The target is bacterial 3-hydroxyanthranilate 3,4-dioxygenase.

Target sequence: MAIQRPFNLNNWIEENRHLLKPPVGNQCVYKEAGDFIVMIVGGPNSRKDFHYNESEELFYQLQGDIVVRIVEDGKIVDIPIKEGDMFLLPARVPHSPQRTEGSVGLVVEKVREAKEDDGFMWFCEECNAKLYDEYFKLTDIVQQLPPIMDRFYSDEKKRTCASCGHVMEPPAAKK

Starting minibinder: GISPNLLALMLYYASPPYDLEVESLNDDEDDPDSIRLLVRYTDDDGKKQEVILDKEEIDDFIMFLRGYV

Folding the sequences together gives this model.
């Protein structure tokens, strides 16, 4: 196949803004790349789950500001990433991006190796105690992701903090 | 643009319940672009829905789900 030629990212963003907001929210700009996952990510999108990846993630904010919540030394820390900022997230640092309306970010990840795990985890909103975690080898996101979310959100016991008693509510139900 | 079936599925997936059932359909084993996915779910009215995604729609759905990983 022919080598894909350069494109102007700012022009691409303006032409594709409808894909950089709900329900879509993101686009992979190099669908045939073998080593890198390169995404342009919009907002709003704020999540309660934290994600774990066994490789680094590079963040660069093209337009607008976001916050990435991370777990650092056993504590949840808010990392503001302002327009024009770069942030290199080390491997195996759990993180939860909080993306604002109108924001546009670049995220670069490594393609997973077969031995690597992905993970999801949740922390109490009041005291930050871990509520639940689940690790898996990401091979089929379409089949794997919905059951993970359902196992946590459908189970009030998992959503109830053993340390302080706070109950995390699931995201608003469909309708 | 995004097909109506894919848009409905993205909107359905964005919040609980996360009860999708997925099956691969192999129409032509010699043509990888002939792959389709049959996706089943129960809509807000309690009705069973089935959507069939073609290769392009599958790729778009995967990219949508990557926003969750």
């Amino acid at each position: 196949m022919a080598i894909q030629r350069p494109f102007n990212l700012n022009n691409w963003i303006e032409e594709n803004r409808h894909l950089l907001k709900p329900p879509v929210g993101n686009q992979c700009v190099y669908k045939e790349a073998g080593d890198f996952i390169v995404m342009i990510v919009g907002g709003p999108n704020s999540r309660k789950d934290f994600h774990y990846n066994e490789s680094e993630e590079l963040f660069y904010q093209l337009q607008g500001d976001i916050v990435v919540r991370i777990v650092e030394d056993g504590k949840i820390v808010d990392i503001p990433i302002k327009e024009g900022d770069m942030f290199l997230l080390p491997a195996r640092v759990p993180h939860s991006p909080q993306r604002t309306e109108g924001s546009v970010g670049l995220v670069v990840e490594k393609v997973r190796e077969a031995k690597e795990d992905d993970g999801f985890m949740w922390f109490c909103e009041e005291c930050n105690a871990k509520l639940y975690d689940e690790y898996f080898k990401l091979t089929d996101i379409v089949q794997q992701l919905p059951p993970i979310m359902d196992r946590f959100y459908s189970d009030e016991k998992k959503r109830t903090c053993a340390s302080c008693g706070h109950v995390m509510e699931p995201p608003a139900a469909k309708k | 643009g995004i097909s109506p079936n894919l848009l409905a599925l993205m909107l359905y997936y964005a919040s609980p319940p996360y009860d999708l059932e997925v099956e691969s359909l192999n129409d032509d084993e010699d043509d990888p672009d002939s792959i389709r996915l049959l996706v089943r779910y129960t809509d807000d009215d309690g009705k069973k829905q089935e959507v069939i995604l073609d290769k392009e729609e599958i790729d778009d759905f995967i990219m949508f789900l990557r926003g969750y990983v």

Every structure and binding outcome described here is a computational prediction, not a measurement.

## Variant 1: Y18P/L65F

Is Y18P/L65F an upgrade over the starting design? No, it is a predicted downgrade. In the binder, loop residue Y18 lies against target P146, M149, D150 and Y153, while L65 in helix 2 meets target I141, V142 and L145. The variant cannot be placed reliably. Losing the aromatic ring or crowding the leucine's site could each be responsible, and the start remains the incumbent.

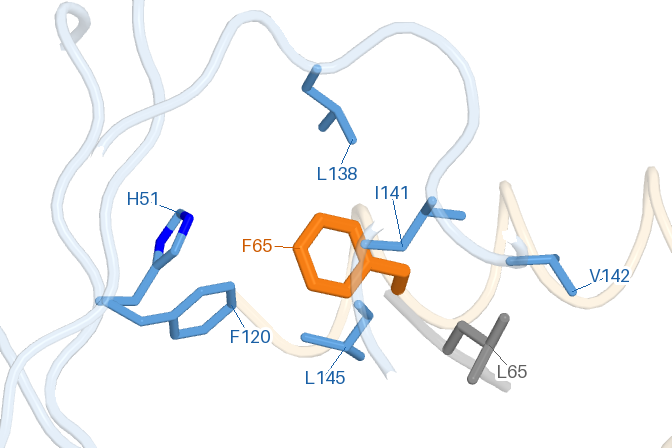
L65F near target I141, V142 and L145, with the old side chain gray, the new one orange and target residues blue. Each close-up shows one of several predicted models, with close polar atoms joined by dashes; the text goes by what most predictions agree on, which may be fewer bonds.

## Variant 2: Y12F/R66D

Would one expect Y12F/R66D to bind less well than the incumbent? Yes, weaker binding is expected. Binder Y12 in helix 1 touches target K174, and R66 in helix 2 rests on target I37 and M39, near the like-charged R112. No dependable pose emerges. Aspartate removes that repulsion but may be too short to preserve the packing.

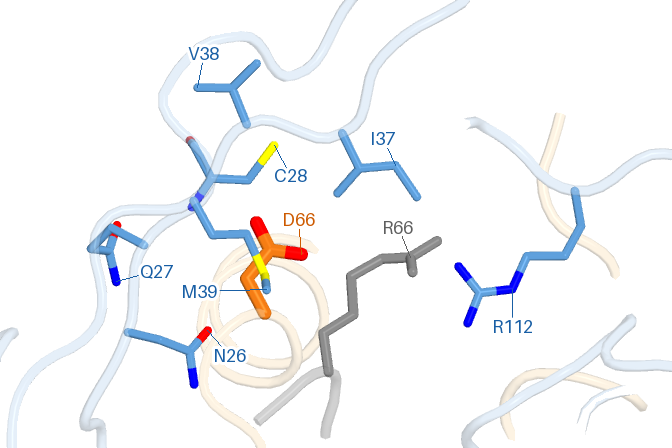
R66D, overlaid on the earlier design's pose, near target I37, M39 and R112.

## Variant 3: P16G/Y68L

Could P16G/Y68L strengthen binding? No, predicted binding stays level. Glycine loosens the binder loop's contact with target P171 and loses its hydrogen bonds to K174. In helix 2, L68 retains the tyrosine's backbone bond to target R47 and its packing against R47 and L145, so the ring appears dispensable. Neither mutation is kept.

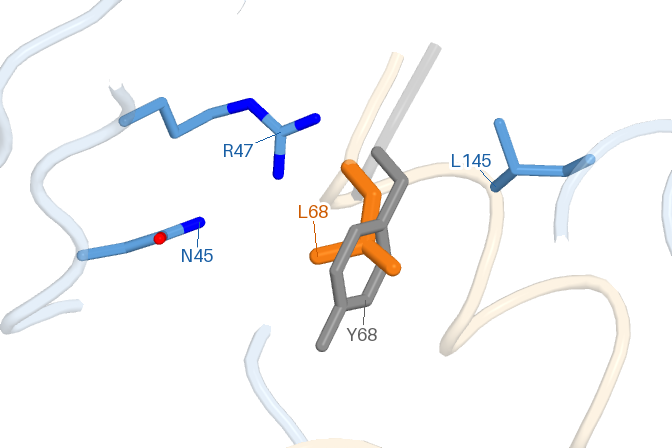
Y68L beside target N45, R47 and L145.

## Variant 4: D44E/L65Y

Does D44E/L65Y make a better binder? No, the prediction is a worse one. Binder loop residue D44 contacts the target's terminal K174 and K175, and L65 occupies a hydrophobic patch. The new contacts are uncertain. Both variants with an aromatic residue at 65 fare worse, suggesting limited room, though neither isolates that change.

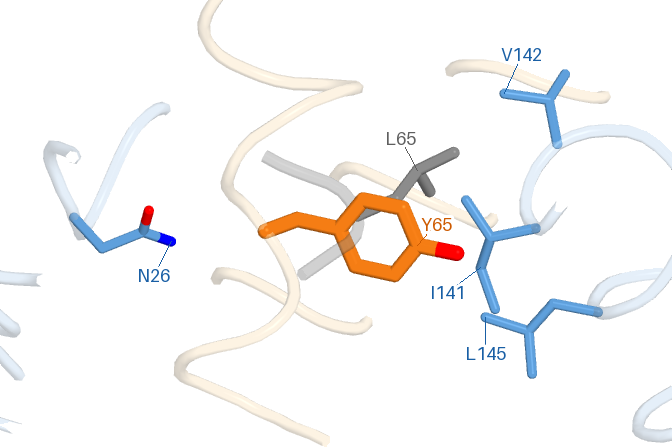
L65Y among target N26, I141, V142 and L145.

## Variant 5: F64K

Is F64K predicted to be affinity-enhancing, affinity-reducing or neutral? It is computed to reduce affinity. F64, in the binder's second helix, covers target P23 and V24. The variant has no trustworthy pose, but a flexible, charged lysine is plausibly a poor partner for these nonpolar residues.

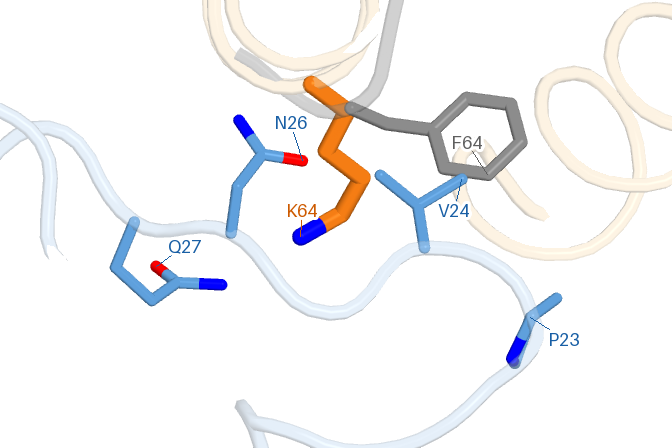
F64K beside target P23, V24 and N26.

## Variant 6: Y12T

Is Y12T an upgrade over the incumbent? No, it is modelled as a sideways move and is not retained. Threonine in helix 1 gives up the packing and backbone hydrogen bond with target K174, and binder D44 also stops packing against the target's tail. That tail seems to contribute little.

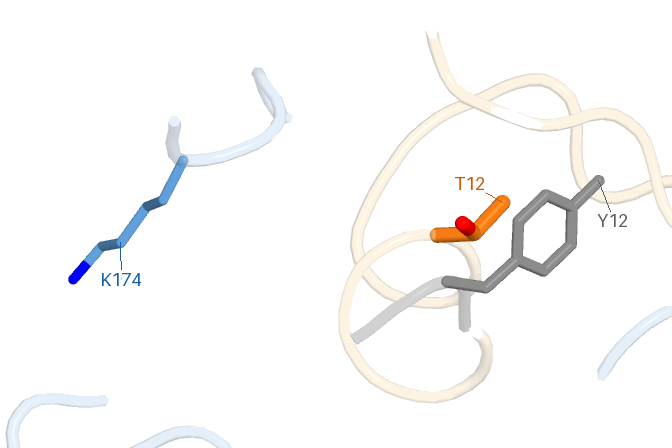
Y12T near target K174.

## Variant 7: D44K

Is D44K expected to bind less well than the incumbent? No, comparable binding is predicted, so the incumbent stands. The binder's loop aspartate touches target K174 and hydrogen-bonds to the K175 backbone, whereas lysine finds no lasting partner. Tolerance of a charge reversal again suggests that the tail matters little.

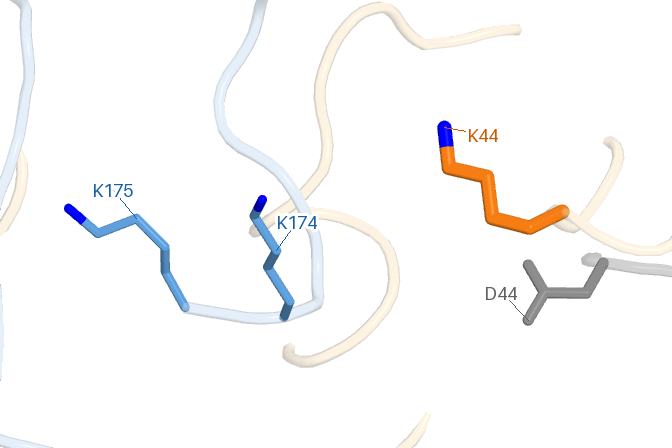
D44K near target K174 and K175.

## Variant 8: V22P/V69L

Could V22P/V69L boost binding? Yes, a boost is predicted, and this becomes the incumbent. In binder strand 1, P22 still meets target V142 and Q143, although proline has no amide hydrogen and the backbone bond to Q143 disappears. At the binder's C-terminus, L69 keeps target H51 and I141, reaches F120 and adds a backbone bond to R47. Fuller occupation of that pocket is a plausible cause, but the mutations arrive together.

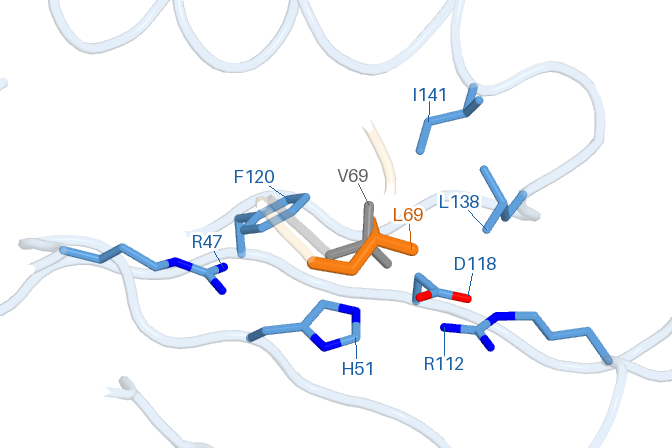
V69L among target R47, H51, F120 and I141.

## Variant 9: L11E/S24Y

Does L11E/S24Y improve the binder? Yes, according to the prediction, and both mutations carry forward. In strand 1, S24 only grazes target Q143, while the longer tyrosine lies against D140 and Q143 and hydrogen-bonds to D140. Binder L37 also gains contact with target V142. In helix 1, E11 touches target P23 as leucine does, so the new contacts point toward tyrosine without proving its role.

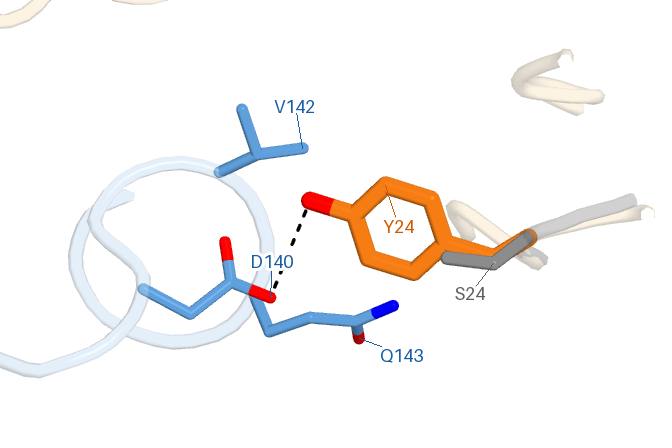
S24Y beside target D140, V142 and Q143.

## Variant 10: P17N

Is P17N expected to enhance affinity, reduce it or leave it unchanged? It enhances predicted affinity and joins the incumbent. The binder's loop proline contacts target K174, but asparagine has no steady partner. Elsewhere, binder A14 replaces L7 against target P23, and some other packing is lost. These contacts do not readily explain the gain.

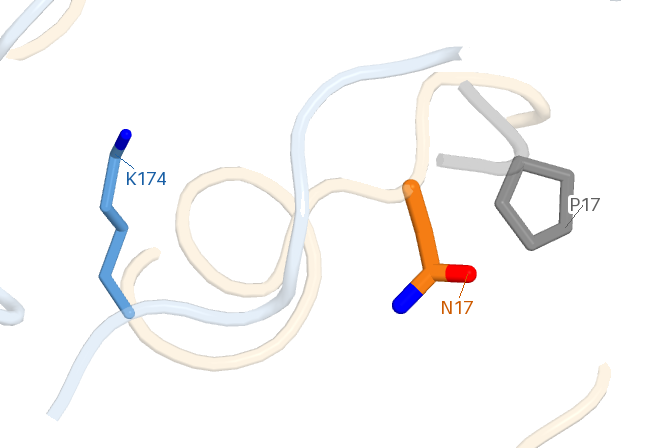
P17N near target K174.

## Variant 11: Y13Q/P22N

Is Y13Q/P22N a step up from the incumbent? No, it is a large predicted step down. Q13 in binder helix 1 maintains contact with target P146. N22 exchanges packing against target V142 and Q143 for hydrogen bonds, and binder Y18 loses target M149. The polar bonds may not repay the lost nonpolar contact, though either mutation could be at fault.

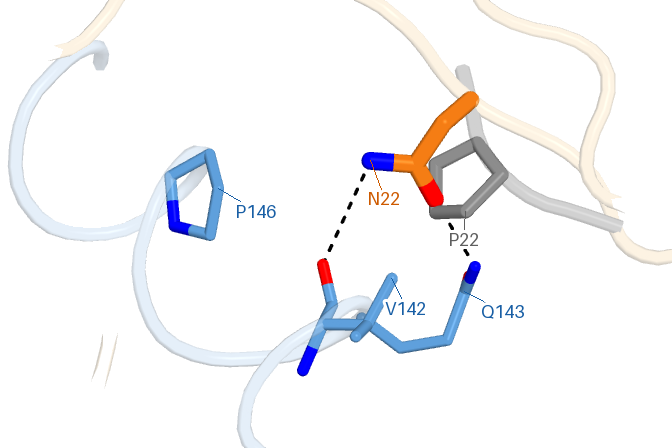
P22N beside target V142, Q143 and P146.

## Variant 12: F64N/L69G

Should F64N/L69G be expected to bind less well? Yes, far weaker binding is expected. Binder N64 still touches target V24 and adds hydrogen bonds to the G25 and N26 backbone. G69 bonds to target H95 but gives up R47, H51, F120 and I141. New hydrogen bonds apparently cannot make up for removing two hydrophobic side chains.

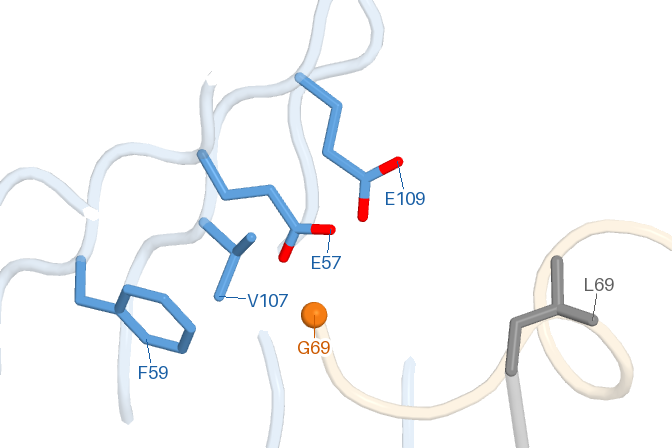
L69G, with the old binder overlaid on the new pose, near target E57, F59, V107 and E109.

## Variant 13: L37F/M63V

Could L37F/M63V tighten binding? No, it is predicted to weaken it. F37 in binder strand 2 keeps the leucine's contact with target V142, but binder P22 loses its own. In helix 2, V63 retains target C28 and adds Q27, M39 and a backbone bond to N26. The contacts leave the decline unclear, although phenylalanine might crowd its neighbors.

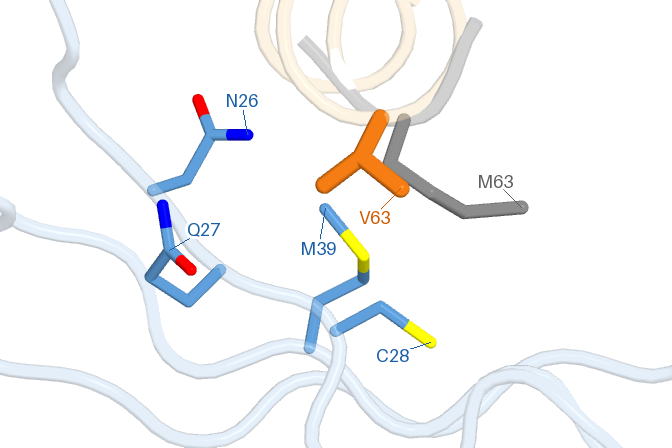
M63V among target N26, Q27, C28 and M39.

## Variant 14: P16G/P22V

Does P16G/P22V yield a better binder? No, the computed result is about the same, and the incumbent stays. Binder G16 only brushes target P171, while V22 meets V142 and Q143 as proline does. The tolerated return to valine hints that V69L matters more than V22P in variant 8.

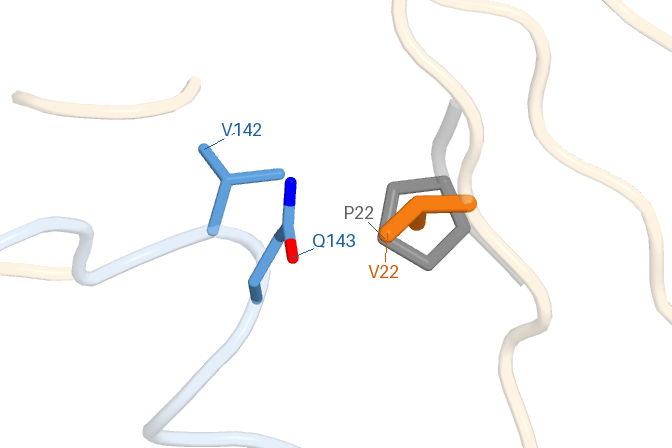
P22V beside target V142 and Q143.

## Variant 15: L7P/R66H

How should L7P/R66H be classed: enhancing, reducing or neutral? It reduces predicted affinity. In the incumbent, binder R66 forms a salt bridge with target E109. Histidine keeps the packing against target I37 and M39 but offers E109 only a hydrogen bond. Binder position 7 scarcely reaches target P23 either way, yet proline could disturb helix 1, so both mutations are suspect.

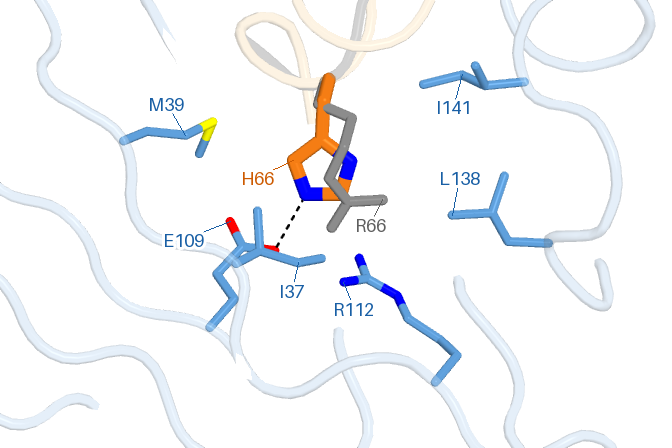
R66H among target I37, M39, E109 and R112.

## Variant 16: F61N/G67S

Is F61N/G67S an upgrade? No, it is modelled as a severe downgrade. Both sites lie in binder helix 2. Asparagine largely loses the phenylalanine's contact with target V142, while serine, like glycine, only skims target N26, N45 and R47. The binder shifts position, perhaps from lost hydrophobic packing, added bulk at 67 or both.

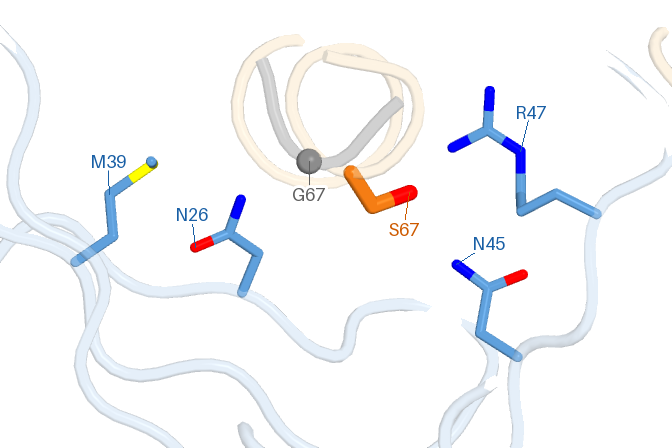
G67S near target N26, M39, N45 and R47.

## Variant 17: N17D/Y18P

Would one expect N17D/Y18P to bind less well than the incumbent? Yes, much weaker binding is predicted. Binder Y18 lies across target M149, D150 and Y153, whereas proline hardly reaches D150. Binder D17 and D19 also sit close to that acidic residue, so repulsion may compound the lost packing.

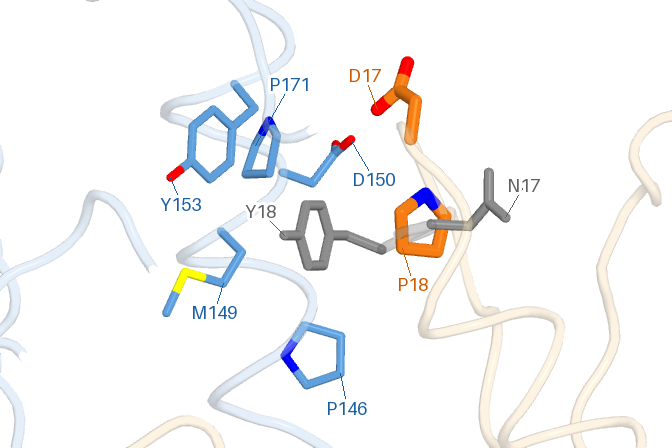
N17D/Y18P near target M149, D150 and Y153.

## Variant 18: Y18N

Could Y18N boost binding? No, predicted binding falls sharply. Asparagine makes only glancing contact with target P146 and D150, leaving M149 and Y153 behind. This single mutation isolates binder Y18 and suggests that its broad ring anchors the loop on the target helix.

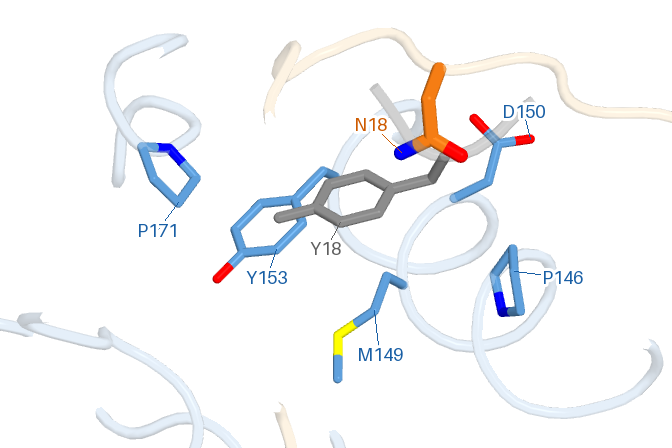
Y18N near target P146, M149, D150 and Y153.

## What the target wants

The best design is variant 10, carrying L11E/P17N/V22P/S24Y/V69L. It has a confidently modelled interface and is predicted to bind far better than the start.

Final sequence: GISPNLLALMEYYASPNYDLEPEYLNDDEDDPDSIRLLVRYTDDDGKKQEVILDKEEIDDFIMFLRGYL

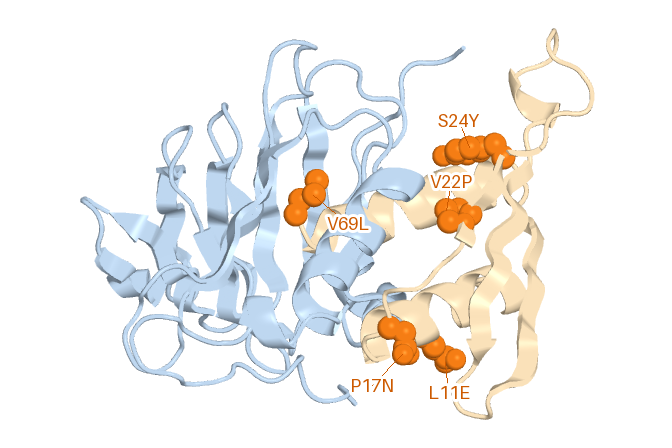
The final complex, with the target pale blue, the binder pale orange and side chains that differ from the start as orange spheres.

The predictions favor a largely hydrophobic face on binder helix 2, with F61, I62 and L65 against the target helix bearing I141, V142 and L145, and F64 against target V24. They also favor an aromatic residue at binder position 18, over target M149 and Y153. Single mutations support Y18 and F64, as well as asparagine over proline at 17.

Paired mutations, which are less conclusive, favor leucine at 69 reaching target F120, tyrosine at 24 bonding to target D140, proline or valine at 22, and arginine at 66 beside target E109. Binder positions 12, 16, 44 and 68 each tolerate at least one substitution, and contacts with the target's tail appear optional.

The predictions disfavor aromatic residues at binder position 65 and possibly added negative charge near target D150. Above all, they disfavor trading well-packed hydrophobic or aromatic side chains for small or polar ones, even when new hydrogen bonds form.